Q: The target is the antitoxin Xre/MbcA/ParS toxin-binding domain-containing protein from Novosphingobium.

Target sequence: MSADEQDDAQPKRPFFRSRANTPKLPQDRAKRQGRVTSLAFSLLGGRDPAIDFLNTFNASLGGRPLDVAMADEEGLGQVMSAIRLLAMPPHGAKQ

Starting minibinder: SNPENEEAIALFREIKKTNLEILREFFKATDSKDLKREFAEFFRDIMKYLLRRFAEEGGGDEEEYREIYEDFVRRVEELLNQ

Folding the sequences together gives this model.
Amino acid sequence: MSADEQDDAQPKRPFFRSRANTPKLPQDRAKRQGRVTSLAFSLLGGRDPAIDFLNTFNASLGGRPLDVAMADEEGLGQVMSAIRLLAMPPHGAKQ
Amino acid sequence: SNPENEEAIALFREIKKTNLEILREFFKATDSKDLKREFAEFFRDIMKYLLRRFAEEGGGDEEEYREIYEDFVRRVEELLNQ
Repeated sequence: MSADEQDDAQPKRPFFRSRANTPKLPQDRAKRQGRVTSLAFSLLGGRDPAIDFLNTFNASLGGRPLDVAMADEEGLGQVMSAIRLLAMPPHGAKQ
Repeated sequence: SNPENEEAIALFREIKKTNLEILREFFKATDSKDLKREFAEFFRDIMKYLLRRFAEEGGGDEEEYREIYEDFVRRVEELLNQ
């Protein structure tokens, strides 16, 4: 199920509130926060680059990465993919 | 306002619990005192950022969020001194 457009169109929605179509369990949201935070530290070169990434608005993600990851599983996946891409060296041509 | 504050408080408590579990596991897996300190300070910075966001966006009494943050800091200091 795609995210509710009305929830996505609410720029002032507090980051800690779930979207209508996502699980509302605080344990799940806390776990997503822990996973993305740990991954950023491990892959982005430690404390300062990880904080900068997690707390800086990212237009491709539609928000601050920590907020996006906490909102739902789709957001978590997008942020984790963005971290892995940032950590990868450039490659040659691809198909 | 008040029911949403209760949800926000509960979430921040769960984040504290989760992040302390992550730190404990990292400390068991890591022998470097410098890396332990850096990782713990990173999580303390994240918790401080979250404290500010919850206080600004959650409404209500910042002191409740601050108590959770200060408990996190105390427990991190205990881990670092072990």

A: Every structure and outcome here is a prediction, with no measured affinity behind it.

Q: What do E4I and F39W do to the binder?

A: The prediction is essentially unchanged. In helix 1, I4 finds target R17, where E4 has no steady partner. In helix 2, the larger W39 keeps target F41 and adds S38. Contacts fade elsewhere, perhaps offsetting these gains, and neither swap is kept.

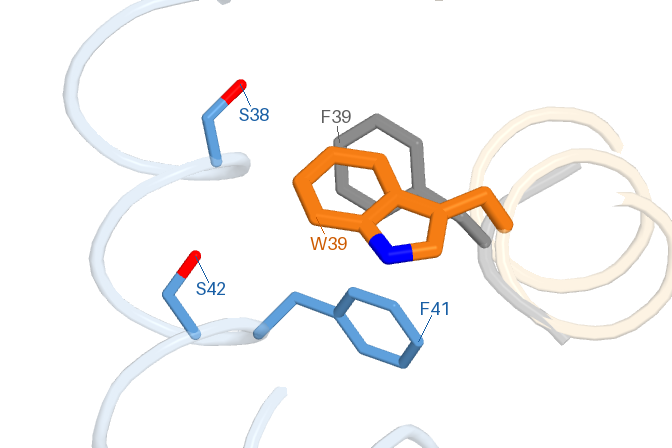
F39W beside target S38, F41 and S42, with the old side chain gray, the new one orange and target residues blue. Dashes in these pictures mark polar contacts in a single prediction; a bond that most other predictions lack is treated as absent in the text.

Q: And R53I, in helix 2?

A: This swap is predicted to destabilize the complex. Binder R53 forms a salt bridge with target D67, despite lying near the like-charged R64. Isoleucine only rests against R64. Binder E57 gains a salt bridge to R64, but in this setting the exchange seems a poor one.

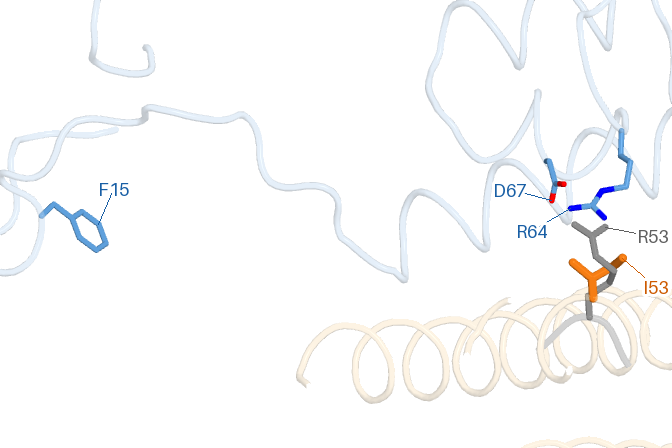
R53I with target F15, R64 and D67.

Q: What about N19D with E25K, both in helix 1?

A: The mutant comes out behind in the prediction. Binder D19 hydrogen-bonds to target Q33 just as N19 does, and position 25 has no steady contact either way. Both swaps alter charge, but the contacts don't explain the loss.

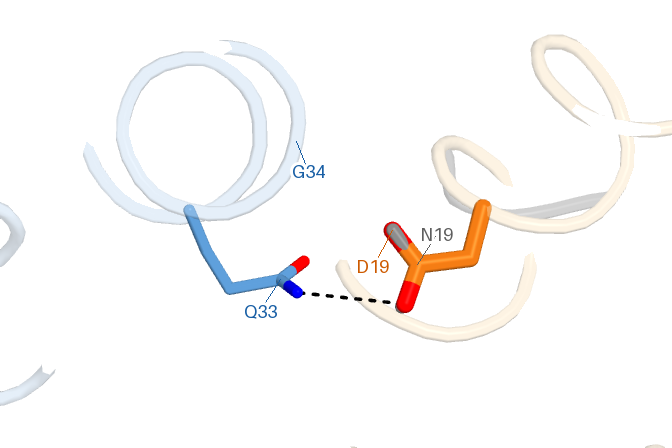
N19D with target Q33 and G34.

Q: How does D45V with R53K fare?

A: Together they are predicted to destabilize the complex. Binder K53 preserves the salt bridge to target D67 and adds contact with F15. V45 still touches target I51 but cannot pair with R47 as D45 does, and binder E41 loses its bridge to R47 too. Leaving that arginine without acidic partners is a plausible cause, though neither swap is tested alone.

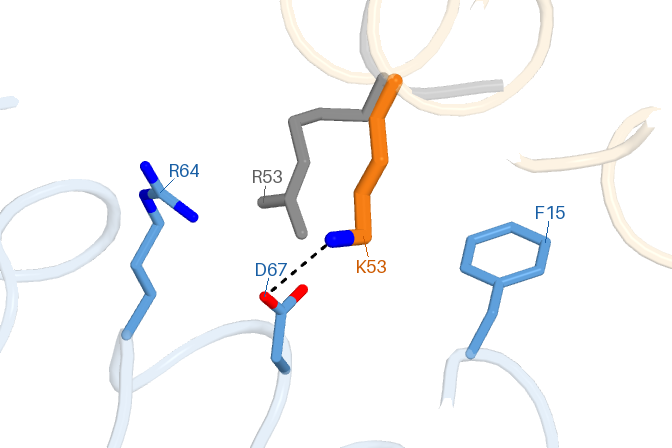
R53K with target F15, R64 and D67.

Q: Next are I46K and E57I, in helix 2.

A: This mutant falls far behind, and the prediction cannot place it reliably on the target. In the parent sequence, E57 has no steady partner, while I46 lightly brushes target Q33, T37, L54 and L66. A charge may be costly in that partly hydrophobic pocket, but the two effects can't be separated.

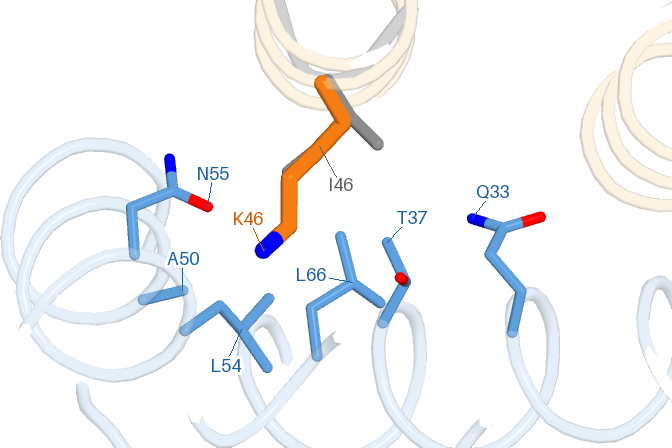
I46K laid onto the earlier pose, with target Q33, T37, A50, L54, N55 and L66.

Q: What happens with T18V?

A: The predicted result is a tie. Valine, similar in size but without the hydroxyl, keeps this helix 1 position against target A30 and adds K31, while binder Y49 loses target L66. The hydroxyl appears dispensable, but the parent sequence stays.

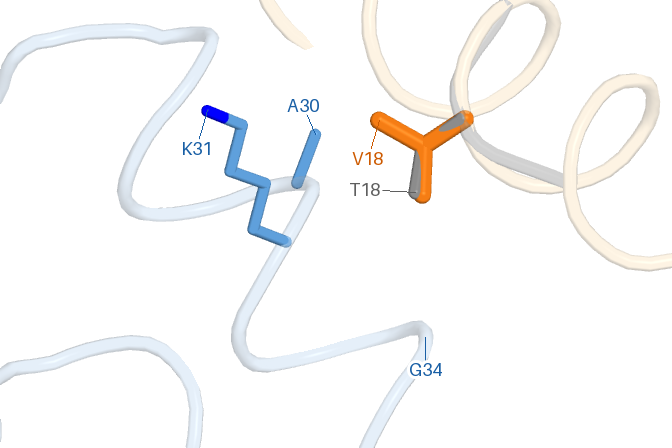
T18V with target A30, K31 and G34, the old binder laid onto the new pose.

Q: And E4D?

A: It makes little difference to the prediction and is set aside. The shorter acid only grazes target F16, which binder E57 now also touches. Position 4 seems peripheral.

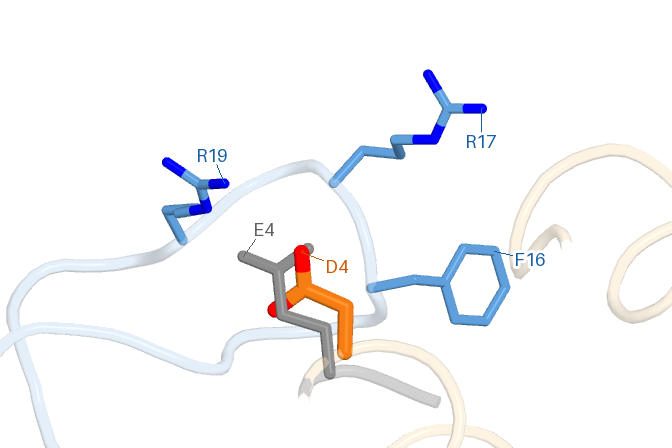
E4D with target F16, R17 and R19.

Q: What does F43K do in helix 2?

A: It is predicted to stabilize the complex, and this mutant becomes the parent sequence. Where phenylalanine leans on target T37, lysine hydrogen-bonds to it, suggesting that the threonine favors a polar partner here. Binder E14 also gains contact with target A30, and binder E41 with target R47.

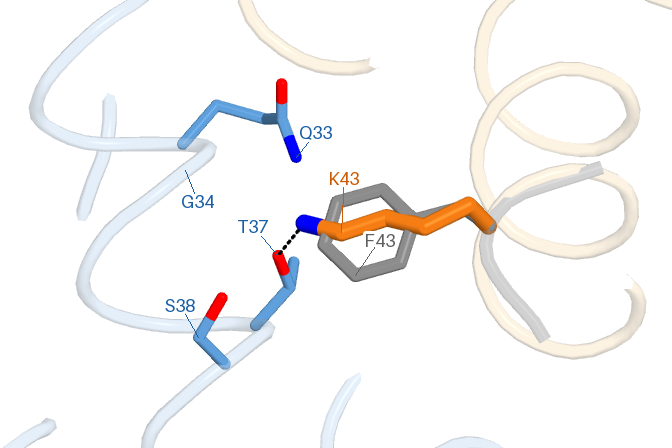
F43K with target Q33, G34, T37 and S38.

Q: How about L35W, earlier in that helix?

A: The mutant comes out far behind in the prediction, with no trustworthy binding arrangement. Binder L35 sits against target F41, and tryptophan's double ring may simply be too bulky there.

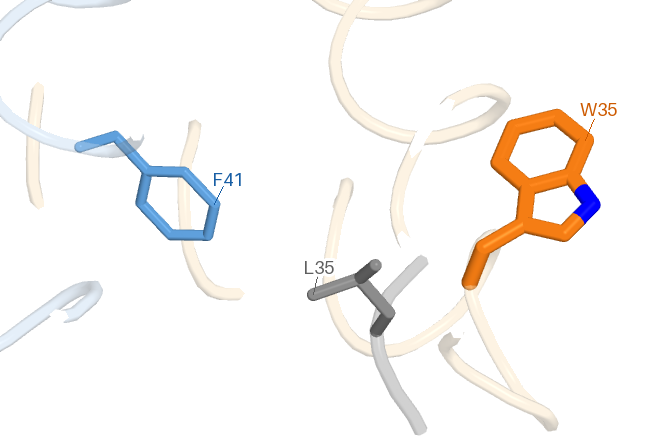
L35W laid onto the earlier pose, with target F41.

Q: What about the binder's E41Q?

A: The prediction hardly moves, so E41 stays. Glutamine still lies along target R47 but gives up the salt bridge. That bridge seems expendable, possibly because binder D45 supplies another.

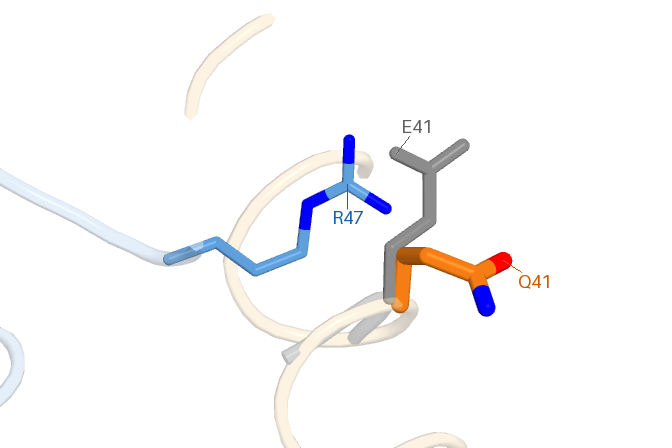
E41Q with target R47.

Q: And I46F together with L50M?

A: The pair is predicted to destabilize the complex severely. Binder F46 keeps target T37, I51 and L66 and adds L54, while M50 touches target F15 and L66 as leucine does. However, binder E38 loses its hold on target R47, including a backbone hydrogen bond, and binder E14 loses target A30. New contacts with target F16 and R17 don't compensate. The ring may shift the helices, though methionine could share the blame.

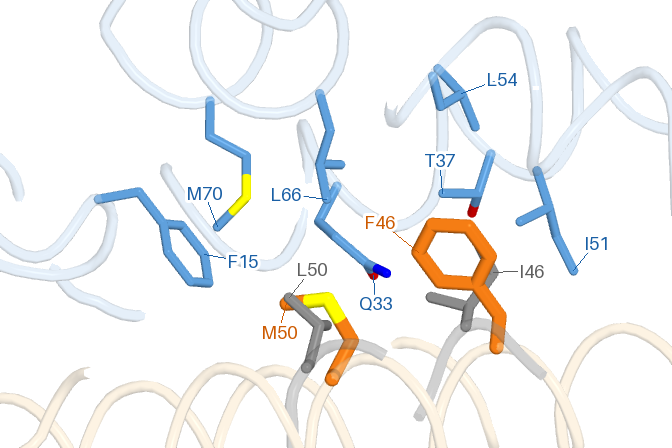
I46F and L50M with target F15, Q33, T37, I51, L54, L66 and M70.

Q: What does K17D do in helix 1?

A: The mutant is level with the parent sequence in the prediction and isn't kept. Neither side chain has a steady target contact, which probably explains why reversing the charge is tolerated.

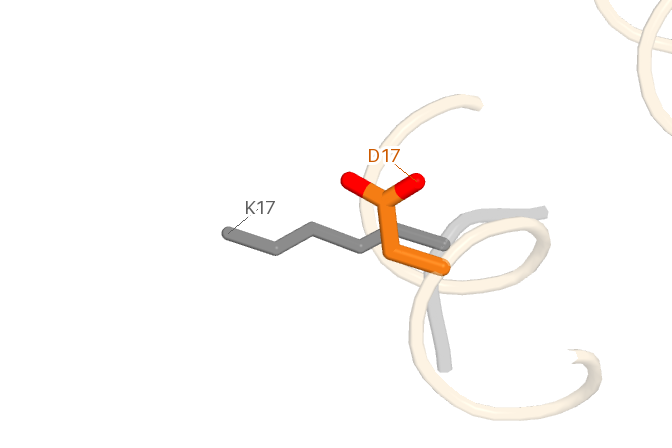
K17D, with no target residue close enough to be drawn.

Q: And F54Y, in helix 2?

A: There is no clear predicted change, and the parent sequence stands. Binder F54 rests on target F15 and F16, whereas tyrosine holds neither. Binder L50 and R53 also release F15, while binder L11 gains target M70. The target's two phenylalanines apparently contribute little.

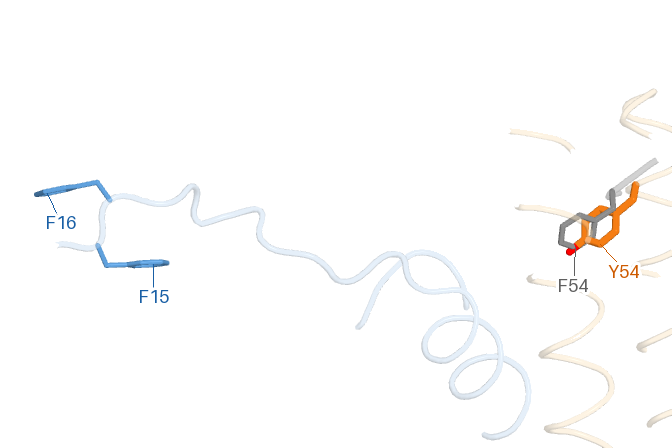
F54Y with target F15 and F16.

Q: What happens with L11V and I46A?

A: This mutant comes out behind in the prediction. In helix 1, V11 keeps target P26 and R29 but loses F16. A46 gives up isoleucine's contacts with target T37 and L66 and barely reaches Q33 and I51. Binder K43 gains a hydrogen bond to the target's G34 backbone, but binder E38 again lets go of target R47. An underfilled pocket at 46 could be responsible, although both side chains shrink at once.

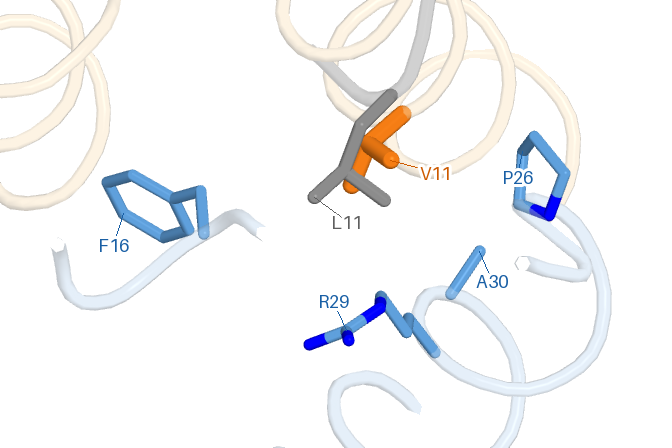
L11V with target F16, P26, R29 and A30.

Q: How does A8S fare in helix 1?

A: It is neutral in the prediction and goes no further. The more polar serine drops alanine's contact with target F16, and binder E14 loses target Q27 and A30, at no evident cost.

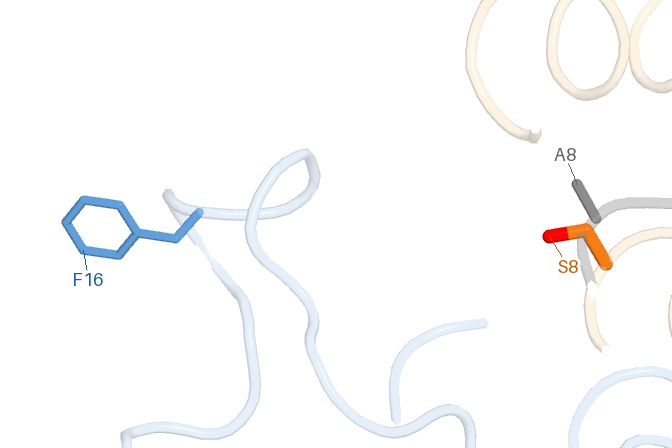
A8S with target F16.

Q: What about Y49I combined with F54Y?

A: The mutant comes out ahead in the prediction and becomes the parent sequence, carrying both swaps along with F43K. In helix 2, Y49 touches target N55, R64 and L66, whereas the compact I49 lies against I51 and N55. Binder I46 gains target Q33, and Y54 leaves target F15 and F16, only skimming M70. Since F54Y alone is neutral, Y49I probably drives the gain, perhaps through its hydrophobic fit with I51, though the swaps may cooperate.

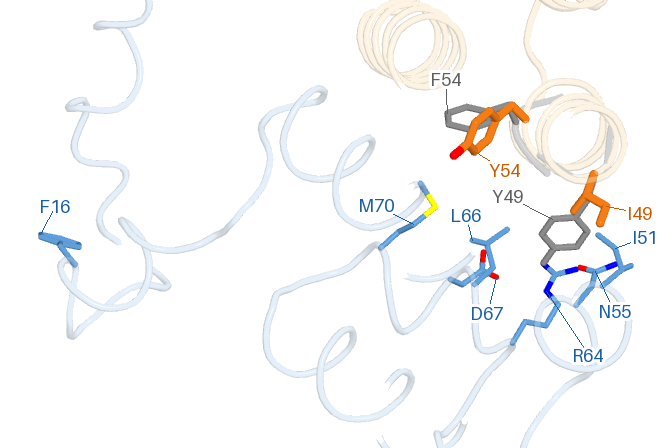
Y49I and F54Y with target F16, I51, N55, R64, L66, D67 and M70.

Q: And R53L on this parent sequence?

A: Predicted stability stays about the same, and arginine remains. Binder R53 here hydrogen-bonds to target N55 and bridges to D67, while leucine only grazes R64 and D67. Relief from repulsion by R64 may offset the lost bonds. The contrast with R53I could reflect either side-chain shape or the changed surroundings.

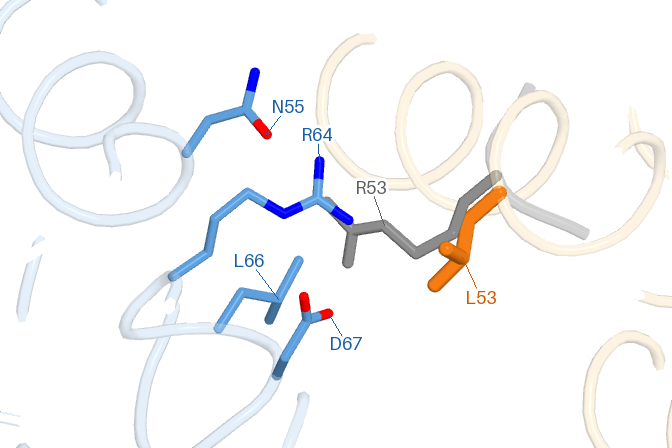
R53L with target N55, R64, L66 and D67.

Q: What do I15L and E38I do?

A: They are predicted to destabilize the complex greatly, leaving no dependable placement for the binder. In the parent sequence, I15 of helix 1 fits against target A30 and Q33. E38 of helix 2 lies against target F41 and R47 and hydrogen-bonds to the R47 backbone. Isoleucine's side chain cannot make that bond, making E38I the likelier cause, but I15L isn't cleared.

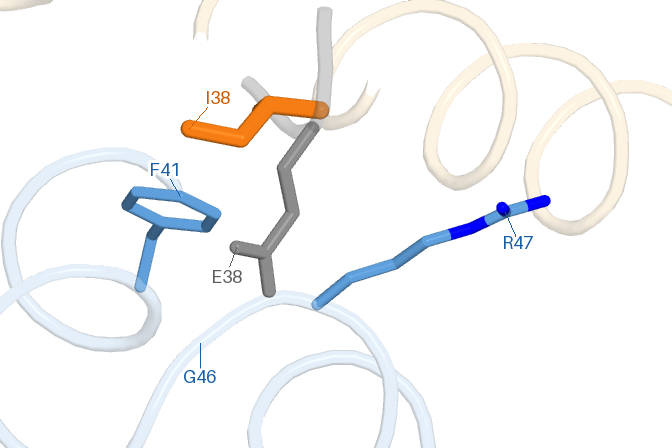
E38I laid onto the earlier pose, with target F41, G46 and R47.

Q: How about I22R with R53W?

A: The prediction shows neither a real gain nor a loss, so neither is adopted. In helix 1, R22 keeps isoleucine's contact with target G34 and adds hydrogen bonds to its backbone and to S38. W53 retains the hydrogen bond to target N55 and spreads over R64, L66 and D67, but forfeits the salt bridge. These changes may cancel.

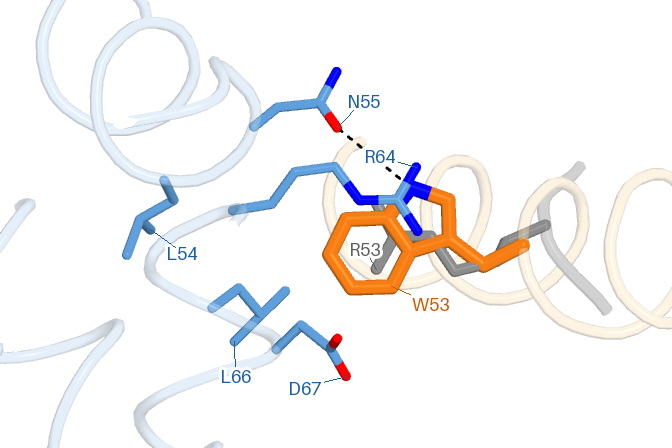
R53W with target L54, N55, R64, L66 and D67.

Q: Which design is best overall?

A: The one carrying F43K, Y49I and F54Y. It comes out far ahead of the start in the prediction, with a confidently modelled interface.

Final sequence: SNPENEEAIALFREIKKTNLEILREFFKATDSKDLKREFAEFKRDIMKILLRRYAEEGGGDEEEYREIYEDFVRRVEELLNQ

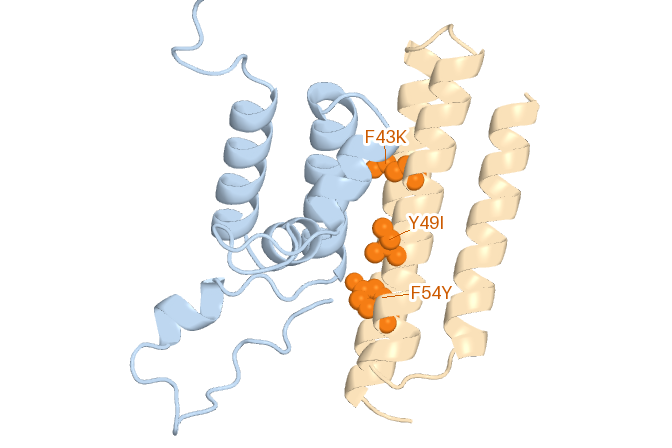
The final complex, with the target pale blue, the binder pale orange and the side chains that differ from the start as orange spheres.

Q: What does this target want from a binder?

A: The predictions favor two helices with well-fitted side chains. On helix 1, binder L11, E14, I15, T18 and I22 cover the target from P26 to G34, with N19 hydrogen-bonding to Q33. On helix 2, binder L35 and F39 meet target F41, and binder F42 spans target T37, F41, R47, A50, I51 and L54, though F42 itself is never varied.

They favor lysine at binder position 43, bonding to target T37, and medium-sized aliphatic residues at 46, 49 and 50, by target I51 and L66. Around target R47, binder E38 and D45 look worth keeping, while the charge at binder position 41 is optional. Position 53 accepts arginine or leucine in the final design, and 4, 8 and 17 tolerate the swaps tried.

The predictions disfavor tryptophan at 35 and, on the starting design, isoleucine at 53. Paired swaps also suggest avoiding hydrophobic replacements at 38 or 45, N19D with E25K, and a charged, aromatic or tiny residue at 46. Extra contacts alone are no guarantee of better predicted binding.